# Replacements in a nanobody paratope facing a Sulfolobaceae DUF3006 domain protein

The target was a DUF3006 domain-containing protein from Sulfolobaceae, and the binder was a nanobody of 117 residues. All structures and all outcomes reported here were computed; none was measured.

Target sequence: MYRRLEVRKDGFGFCYQGSWIAITVNDEAVIIAEEVSYEVAVGSQFSKIRLIIKGGKVFVESPLGSSELADPSQIIDNIKKVNEESIKDKNKELYEKIKKHLKY

Starting nanobody sequence: QVQLQESGGGLVQPGGSLRLSCAASGSTSSINDMGWYRQAPGKQRELVAAINSNGKTKYADSVKGRFTISRDNAKNTVYLQMNSLKPEDTAVYYCTAFSYRLLLLYWGQGTQVTVSS

Computed backbone of the complex, before any changes:
């Protein structure tokens, strides 16, 4: 993994195993999605999975359907860790929104 | 704990047809979506088609109108009808199954499809 954590006004992102993982935070949820760096805007993106965190729960979503993840603890704990270690001191508004959605 | 077994690959001339099948076995009650990926030499794997348990489908643009995915839920089997085959369709085709509840994507071992004169 080469790219470092990037904190933005409405989220954060990092490179993992050659893919960019983008976390977007809005008033409804924390949204985790994998992004492809340079794409013609069509094609095989349909199978990509989005993770949606709200109310302390994780929902797994694709264009074909969605369901609540049976064991969300690892995903939630990982986001909590990034929030406390990297977001808190850089963007307090984002930090508090993430805490609200993860319910901690 | 889900095993996927593909069949139906082979050598075919341009313009020809093949039908791929993939049967799932094991802990199949957790499977939501089934589908097909393919990988040509030197390229990344790409989604070809996917289908959920209610019959909703998605296709790669390069195969729309030529390929049809279908599913028999009672047999836990997915099919890919491939018509009007082109040399560009040459690849190893992988069956996939996905569980939203477990966040697990299962892969078959692959079946070779070769489109050549």
């Amino acid at each position: 993994m080469y790219r470092r954590l990037e904190v933005r006004k409405d989220g954060f992102g990092f490179c993992y195993q050659g893919s960019w993982i983008a976390i977007t935070v809005n008033d409804e949820a924390v949204i985790i999605a994998e992004e492809v760096s340079y794409e013609v805007a069509v094609g095989s993106q349909f199978s990509k999975i989005r993770l949606i965190i709200k109310g302390g729960k994780v929902f797994v979503e694709s264009p074909l359907g969605s369901s609540e993840l049976a064991d969300p603890s690892q995903i939630i704990d990982n986001i909590k860790k990034v929030n406390e270690e990297s977001i808190k001191d850089k963007n307090k508004e984002l930090y508090e929104k993430i805490k609200k959605h993860l319910k901690y | 704990q889900v095993q996927l077994q593909e069949s139906g690959g082979g050598l075919v001339q341009p313009g020809g047809s093949l039908r791929l099948s993939c049967a799932a076995s094991g802990s199949t009650s957790s499977i939501n979506d089934m589908g097909w990926y393919r990988q040509a030499p030197g390229k990344q794997r790409e989604l070809v088609a996917a289908i959920n348990s209610n019959g909703k489908t998605k296709y790669a643009d390069s195969v729309k109108g030529r390929f049809t995915i279908s599913r028999d839920n009672a047999k836990n089997t997915v099919y890919l009808q491939m018509n009007s085959l082109k040399p560009e369709d040459t690849a190893v085709y992988y069956c996939t199954a996905f569980s939203y509840r477990l966040l697990l994507l299962y892969w078959g071992q692959g079946t070779q499809v070769t489109v050549s004169s």

Numbering is sequential along each chain. The starting nanobody sat on a target surface built from residues 41–51 and 60–70, where exposed hydrophobic residues (F46, V60, L64) alternate with polar ones (Q45, K48, S62, S66, S67). In CDR3, binder Y100 packed against target V60, S62, G65, S66 and S67 and hydrogen-bonded to S62 and the G65 backbone. Binder R101 paired backbone to backbone with target A70, and binder L103 lay against V60. In CDR2, binder N52 and K56 hydrogen-bonded to the backbones of target L64 and P63, while K58 rested on F46. Binder D33 (CDR1) touched L64, and framework L47 touched F46.

Each mutant below was compared with the incumbent, the best design at that point.

## 1. Y100→R

Binder Y100, in CDR3, lay against target V60, S62, G65, S66 and S67, with hydrogen bonds to S62 and the G65 backbone. Annotation for Y100→R: predicted affinity-enhancing. The mutant became the incumbent. R100 kept V60, G65, S66 and the G65 backbone hydrogen bond, and exchanged the one to S62 for one to S67. A long, positively charged side chain rich in hydrogen-bonding groups probably suits this serine-lined patch.

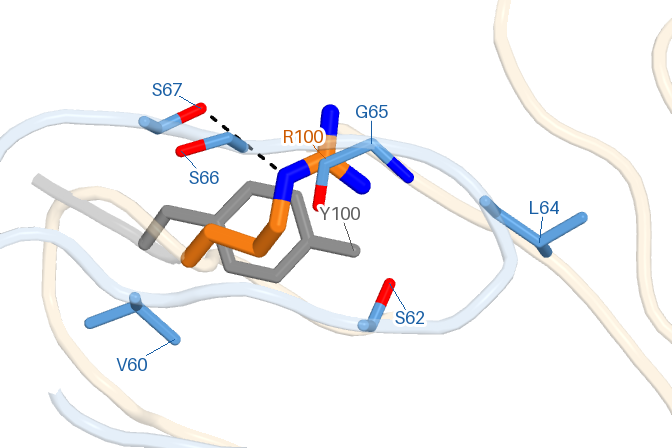
Close-up of Y100→R, with the old side chain in gray, the new one in orange and target residues V60, S62, L64, G65, S66 and S67 in blue. The close-ups each come from a single predicted structure, whose polar contacts are dashed; the text goes by what most predictions agree on, which may be fewer bonds.

## 2. D33→G/R101→G

Binder D33 (CDR1) touched target L64; binder R101 (CDR3) packed on A70 and paired with it backbone to backbone. D33→G/R101→G against the target: strongly unfavorable, by prediction. The incumbent stood. The mutant gave no reliable pose, so its contacts cannot be read. Glycine has no side chain to replace either contact, which may be the reason, but the pair does not show which loss mattered more.

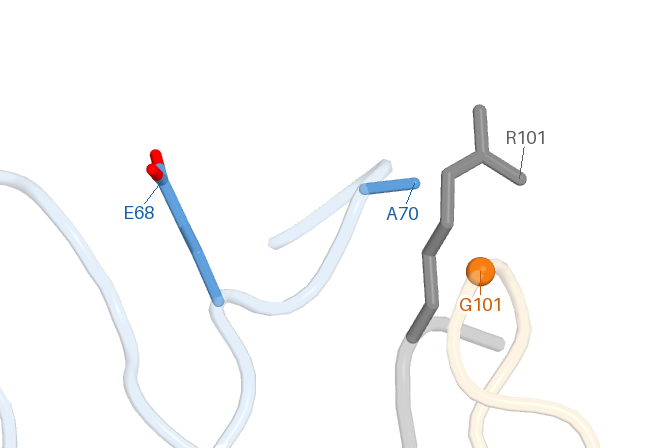
Close-up of R101→G near target residues E68 and A70, with the mutant laid onto the earlier design's pose.

## 3. K58→E

Binder K58, at the end of CDR2, had only marginal contact with target L64 in the incumbent. The predicted outcome of K58→E was a gain in binding to the target, and the replacement was carried forward. E58 packed against target P63. The target's K48 belongs to the same surface, so trading a positive charge for a negative one probably made the local electrostatics more favorable.

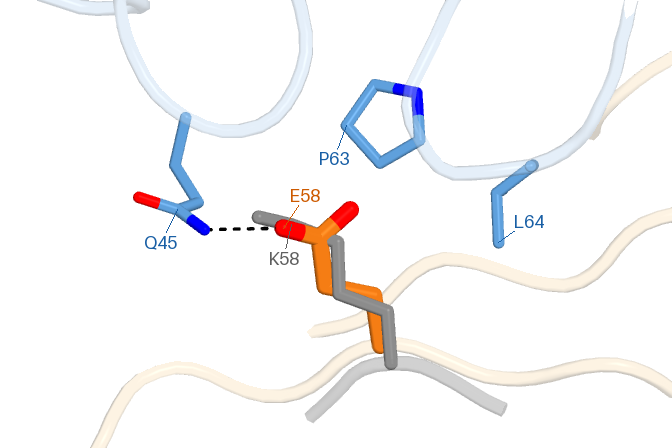
Close-up of K58→E with target residues Q45, P63 and L64.

## 4. N52→Y/F98→L

Binder N52 (CDR2) hydrogen-bonded to the backbone of target L64, and binder F98 (CDR3) packed on I49. With N52→Y/F98→L in the binder, the complex with the target was predicted to be far less stable, and the incumbent was kept. No trustworthy pose emerged. Tyrosine is much bulkier than asparagine and may not have fitted at 52, but the two replacements were not separated here.

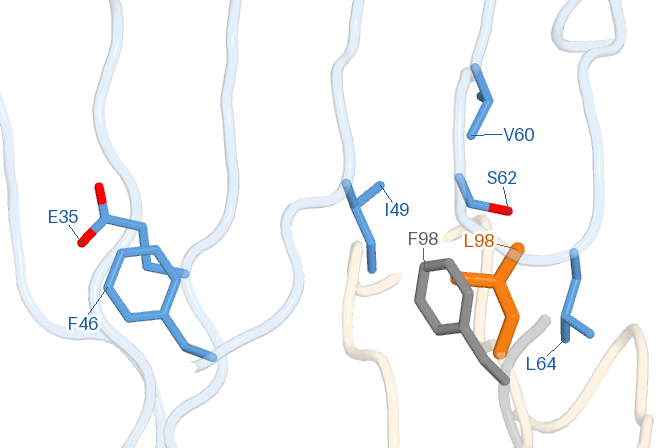
Close-up of F98→L with target residues E35, F46, I49, V60, S62 and L64.

## 5. E58→R

Binder E58, introduced earlier in CDR2, packed on target P63. Swapping in E58→R left the binder, by prediction, far weaker than the incumbent, which was retained. The binder settled in a different pose, with R58 only grazing target L64 and G65. Restoring a positive charge on a surface that includes K48 is a plausible cause.

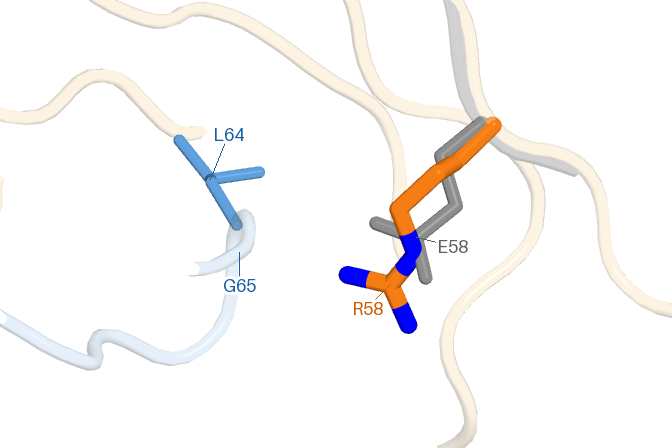
Close-up of E58→R with target residues L64 and G65, the old binder laid onto the new pose.

## 6. R100→S/L103→W

Both positions lie in CDR3. Binder R100 packed on target V60, G65 and S66 and hydrogen-bonded to S67; binder L103 packed on Y16 and V60. Annotation for R100→S/L103→W: predicted strongly affinity-reducing. The incumbent was unchanged, and the mutant had no dependable pose. Serine is too short to replace arginine's reach, and tryptophan is much larger than leucine; either change, or both, could be responsible.

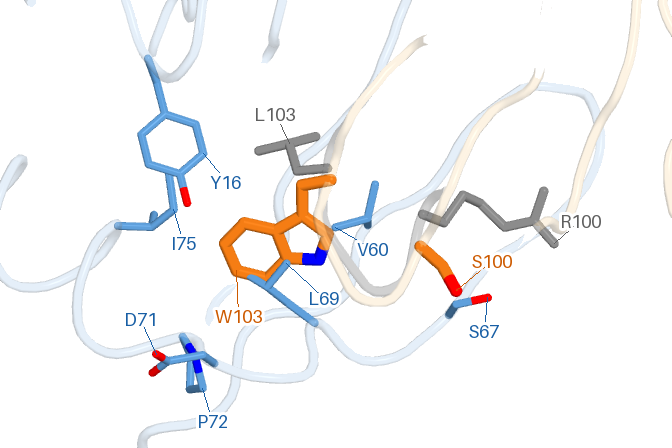
Close-up of R100→S/L103→W with target residues Y16, V60, S67, L69, D71, P72 and I75, the mutant laid onto the earlier design's pose.

## 7. L104→K

Binder L104, late in CDR3, packed on target Q17. L104→K against the target: highly unfavorable, by prediction, so the incumbent stayed. The pose shifted, K104 found no lasting contact, and framework L47 of the binder lost its packing on target F46. The lysine probably gave up leucine's contact without gaining another.

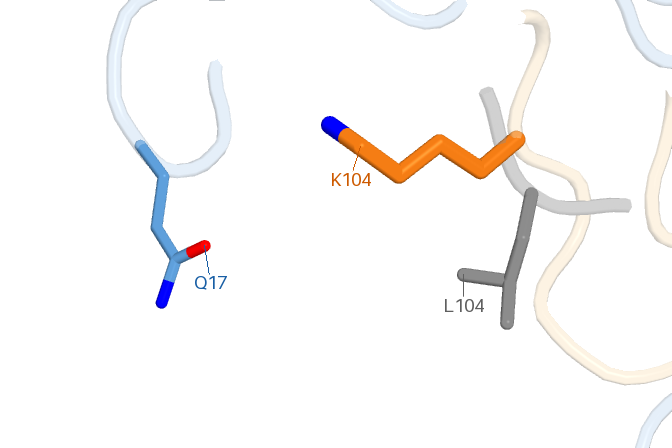
Close-up of L104→K with target residue Q17.

## 8. L104→K/L105→E

Binder L104 again packed on target Q17, while its neighbor L105 had no lasting contact with the target. The predicted outcome of L104→K/L105→E was a gain in binding to the target, and both replacements were carried forward. E105 packed on target S44, Q45 and F46 and hydrogen-bonded to the Q45 backbone, while K104 came only marginally near F46. Binder Y37 gained packing on Q45 and F98 on V60, though L47 again lost F46. Since L104→K had failed alone, the gain depended on L105→E being present. A polar residue probably suits 105 better than a leucine that was not packed on the target.

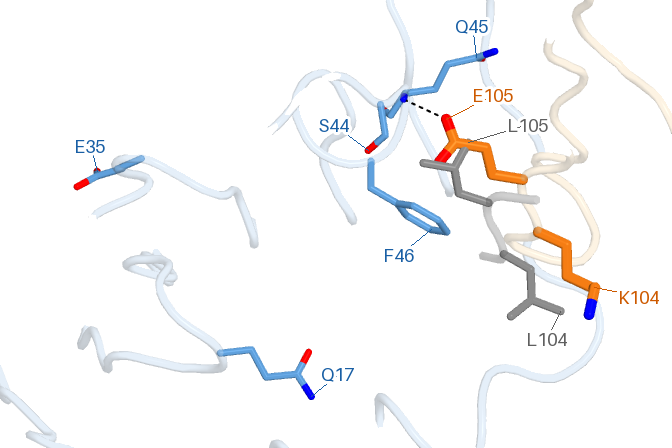
Close-up of L104→K/L105→E with target residues Q17, E35, S44, Q45 and F46.

## 9. D33→L

Binder D33, in CDR1, packed on target L64. With D33→L in place, the complex with the target was predicted to be far less stable, and the incumbent held. The mutant produced no reliable pose. Leucine beside L64 might look attractive, so the contacts alone do not explain the result; losing the acid's charge and polarity is one possible cause.

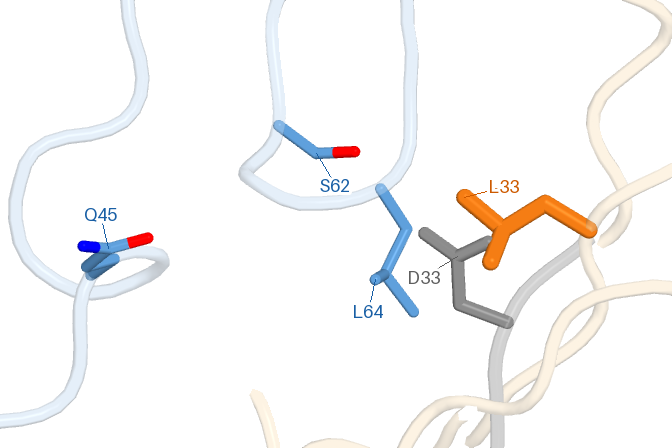
Close-up of D33→L with target residues Q45, S62 and L64.

## 10. E58→W

In the incumbent, binder E58 formed a salt bridge with target K48 and packed on P63. Swapping in E58→W gave what was predicted to be a far weaker binder, and it was not adopted. W58 kept the P63 contact and binder N52 gained packing on L64, but binder R101 lost its packing on A70. Tryptophan carries no charge to pair with K48, which probably cost more than its larger surface returned.

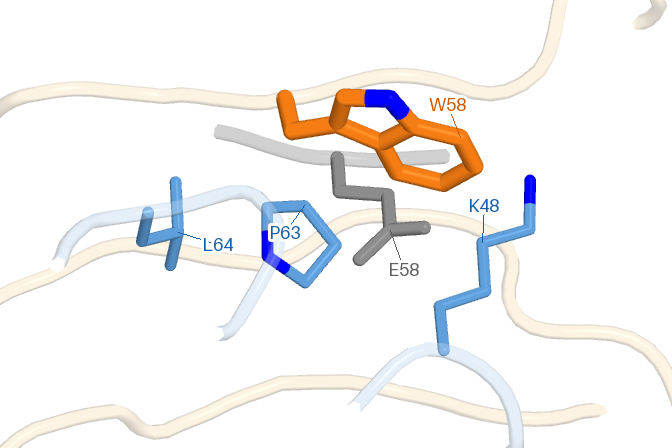
Close-up of E58→W with target residues K48, P63 and L64.

## 11. I51→Y

Binder I51, in CDR2, came only marginally close to target L64. Annotation for I51→Y: predicted strongly affinity-reducing. The incumbent remained, as no convincing pose was found. So slight a contact does not explain so large a loss; the bulkier, more polar tyrosine may have disturbed the loop itself.

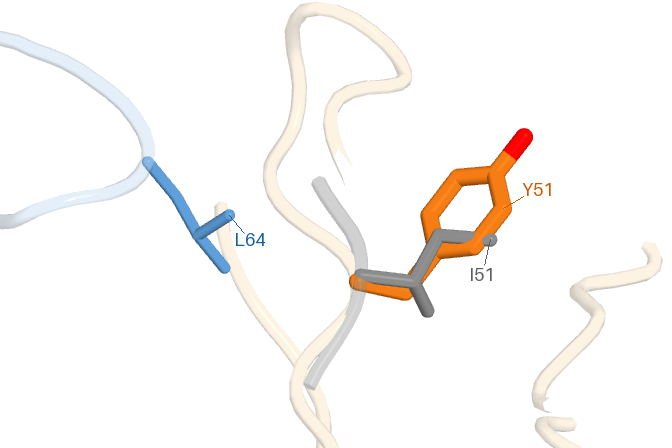
Close-up of I51→Y with target residue L64, the mutant laid onto the earlier design's pose.

## 12. T96→V

Binder T96, at the start of CDR3, hydrogen-bonded to target Q45. T96→V against the target: unfavorable, by prediction, and the incumbent was kept. V96 had no lasting contact, and binder E105 lost both its packing on Q45 and its hydrogen bond to that residue's backbone. Valine is close to threonine in size but lacks the hydroxyl group, so the lost hydrogen bond is the likely reason.

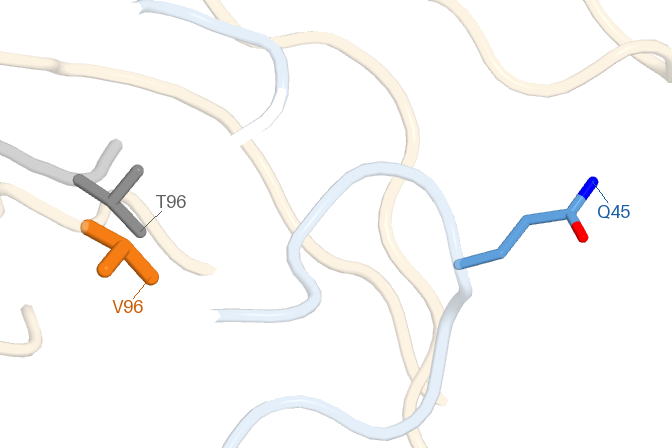
Close-up of T96→V with target residue Q45.

## 13. K56→L

Binder K56, in CDR2, hydrogen-bonded to the backbone of target P63 and packed on L64. The predicted outcome of K56→L was a loss of binding to the target, so the lysine stayed. L56 still packed on L64 but could not form the hydrogen bond, which probably accounts for the loss.

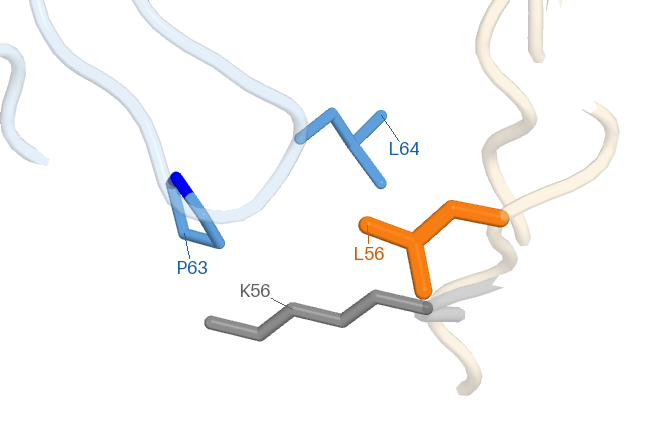
Close-up of K56→L with target residues P63 and L64.

## 14. E105→K

Binder E105, in CDR3, packed on target S44, Q45 and F46 and hydrogen-bonded to the Q45 backbone. With E105→K, the complex with the target was predicted to be about as stable as before, and the incumbent kept its glutamate. K105 made no lasting contact. The glutamate's contacts therefore seem to have added little, while either charged side chain was tolerated.

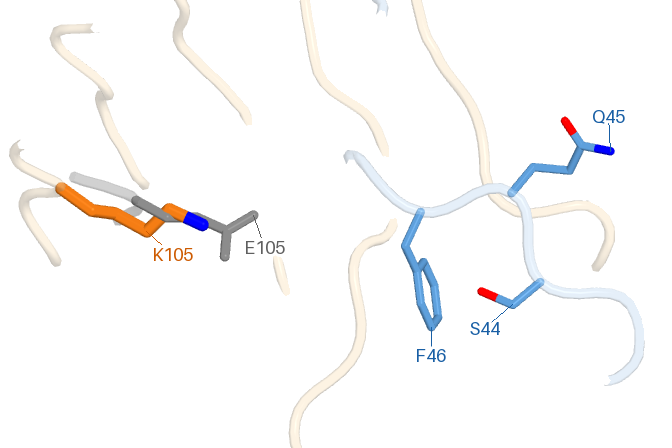
Close-up of E105→K with target residues S44, Q45 and F46.

## 15. A97→S

Binder A97, in CDR3, made only marginal contact with target Q45. Swapping in A97→S gave a binder predicted to perform much like the incumbent, which was left unchanged. S97 had no lasting contact. The replacement is small and little contact was at stake, which fits the result.

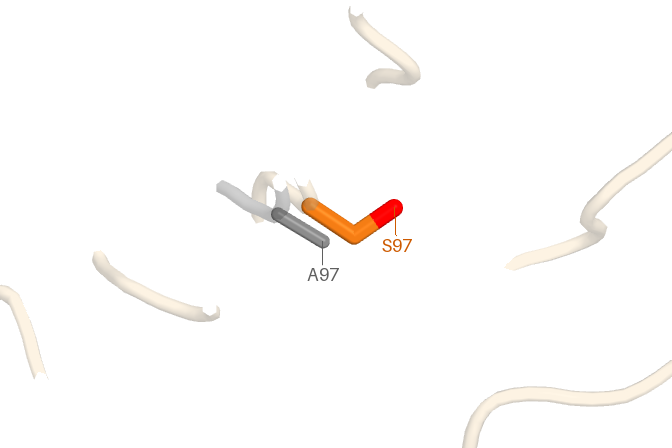
Close-up of A97→S, with no target residue close enough to be drawn.

## 16. F98→L

Binder F98, in CDR3, packed on target Q45, F46, I49 and V60. Annotation for F98→L: predicted affinity-enhancing. The mutant became the incumbent. L98 itself kept only F46, but its neighbors gained: binder D33 hydrogen-bonded to target S62, N52 packed on L64, and the backbone of A97 hydrogen-bonded to Q45. The smaller side chain may have let the surrounding loops settle closer.

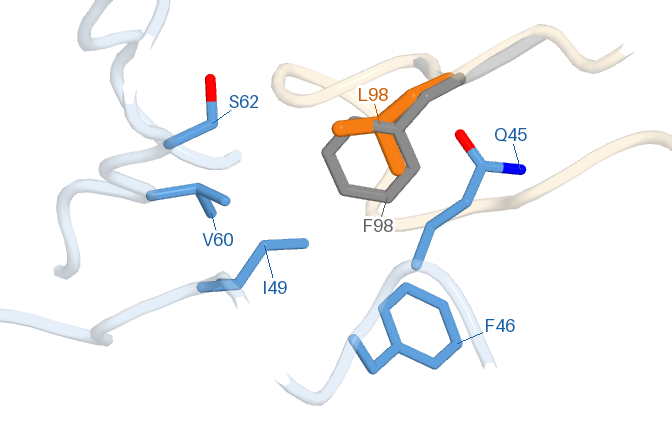
Close-up of F98→L with target residues Q45, F46, I49, V60 and S62.

## 17. D33→Y

Binder D33 now hydrogen-bonded to target S62 and packed on L64. D33→Y against the target: strongly unfavorable, by prediction, and the incumbent stood. No reliable pose was obtained. Tyrosine is larger and lacks the acid's negative charge, and either difference could be to blame.

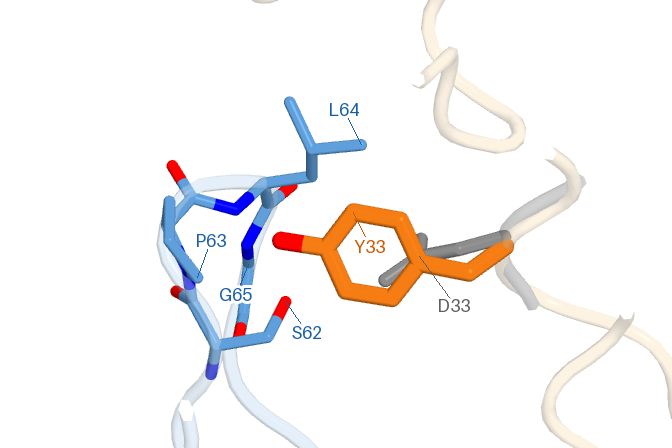
Close-up of D33→Y with target residues S62, P63, L64 and G65, the mutant laid onto the earlier design's pose.

## 18. A97→L

The backbone of binder A97 hydrogen-bonded to target Q45. The predicted outcome of A97→L was a loss of binding to the target, and alanine was retained. L97 only skimmed Q45. Binder E58 gained packing on K48, L98 on Q45, and R100 a hydrogen bond to the V60 backbone, but D33 lost its hydrogen bond to S62 and R100 its packing on V60 and G65. Leucine's extra bulk probably pushed the loop out of place.

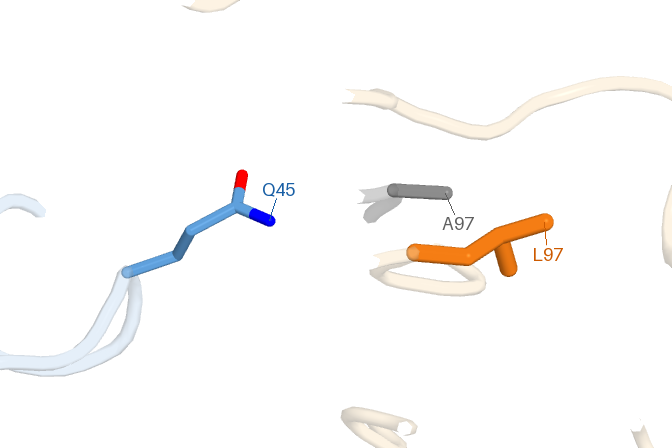
Close-up of A97→L with target residue Q45.

## The leading design

The overall best was the F98→L mutant, which also carried Y100→R, K58→E, L104→K and L105→E. It was predicted to bind far better than the starting nanobody, in a confidently modelled pose.

Final nanobody sequence: QVQLQESGGGLVQPGGSLRLSCAASGSTSSINDMGWYRQAPGKQRELVAAINSNGKTEYADSVKGRFTISRDNAKNTVYLQMNSLKPEDTAVYYCTALSRRLLKEYWGQGTQVTVSS

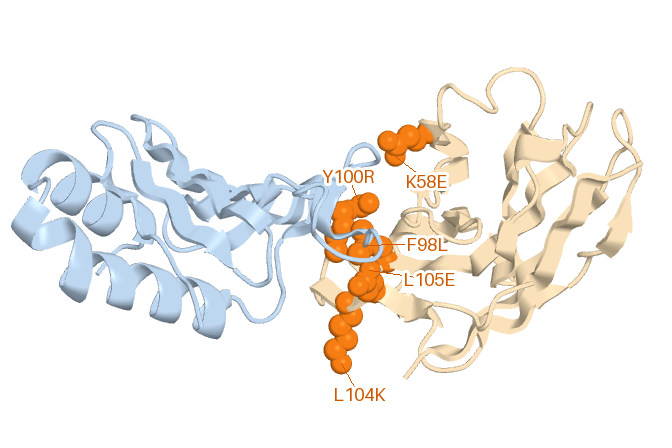
The whole final complex, with the target in pale blue, the binder in pale orange and the side chains that differ from the start as orange spheres.

## What this target wants from a binder

The predictions favor a mostly polar, well-matched paratope over a greasier one. At binder position 58 they favor an acid, which can pair with target K48; lysine, arginine and tryptophan all fared worse. Position 33 should stay aspartate, since leucine and tyrosine both failed badly, as did glycine alongside a second replacement. Lysine at 56 and threonine at 96 are worth keeping for their hydrogen bonds to the P63 backbone and to Q45.

At 100, arginine was preferred to tyrosine among the target's serines. Position 98 favors leucine over phenylalanine in the later background, and 97 should stay small: serine was tolerated, leucine was not. At 105, glutamate and lysine were equivalent. Lysine at 104 was acceptable only alongside glutamate at 105, and leucine at 104 was never retested with that glutamate.

Tyrosine at 51 is best avoided. Caution also applies to tyrosine at 52, glycine at 101, and serine at 100 or tryptophan at 103, but each was tried only in a failing pair, so its own effect remains unknown.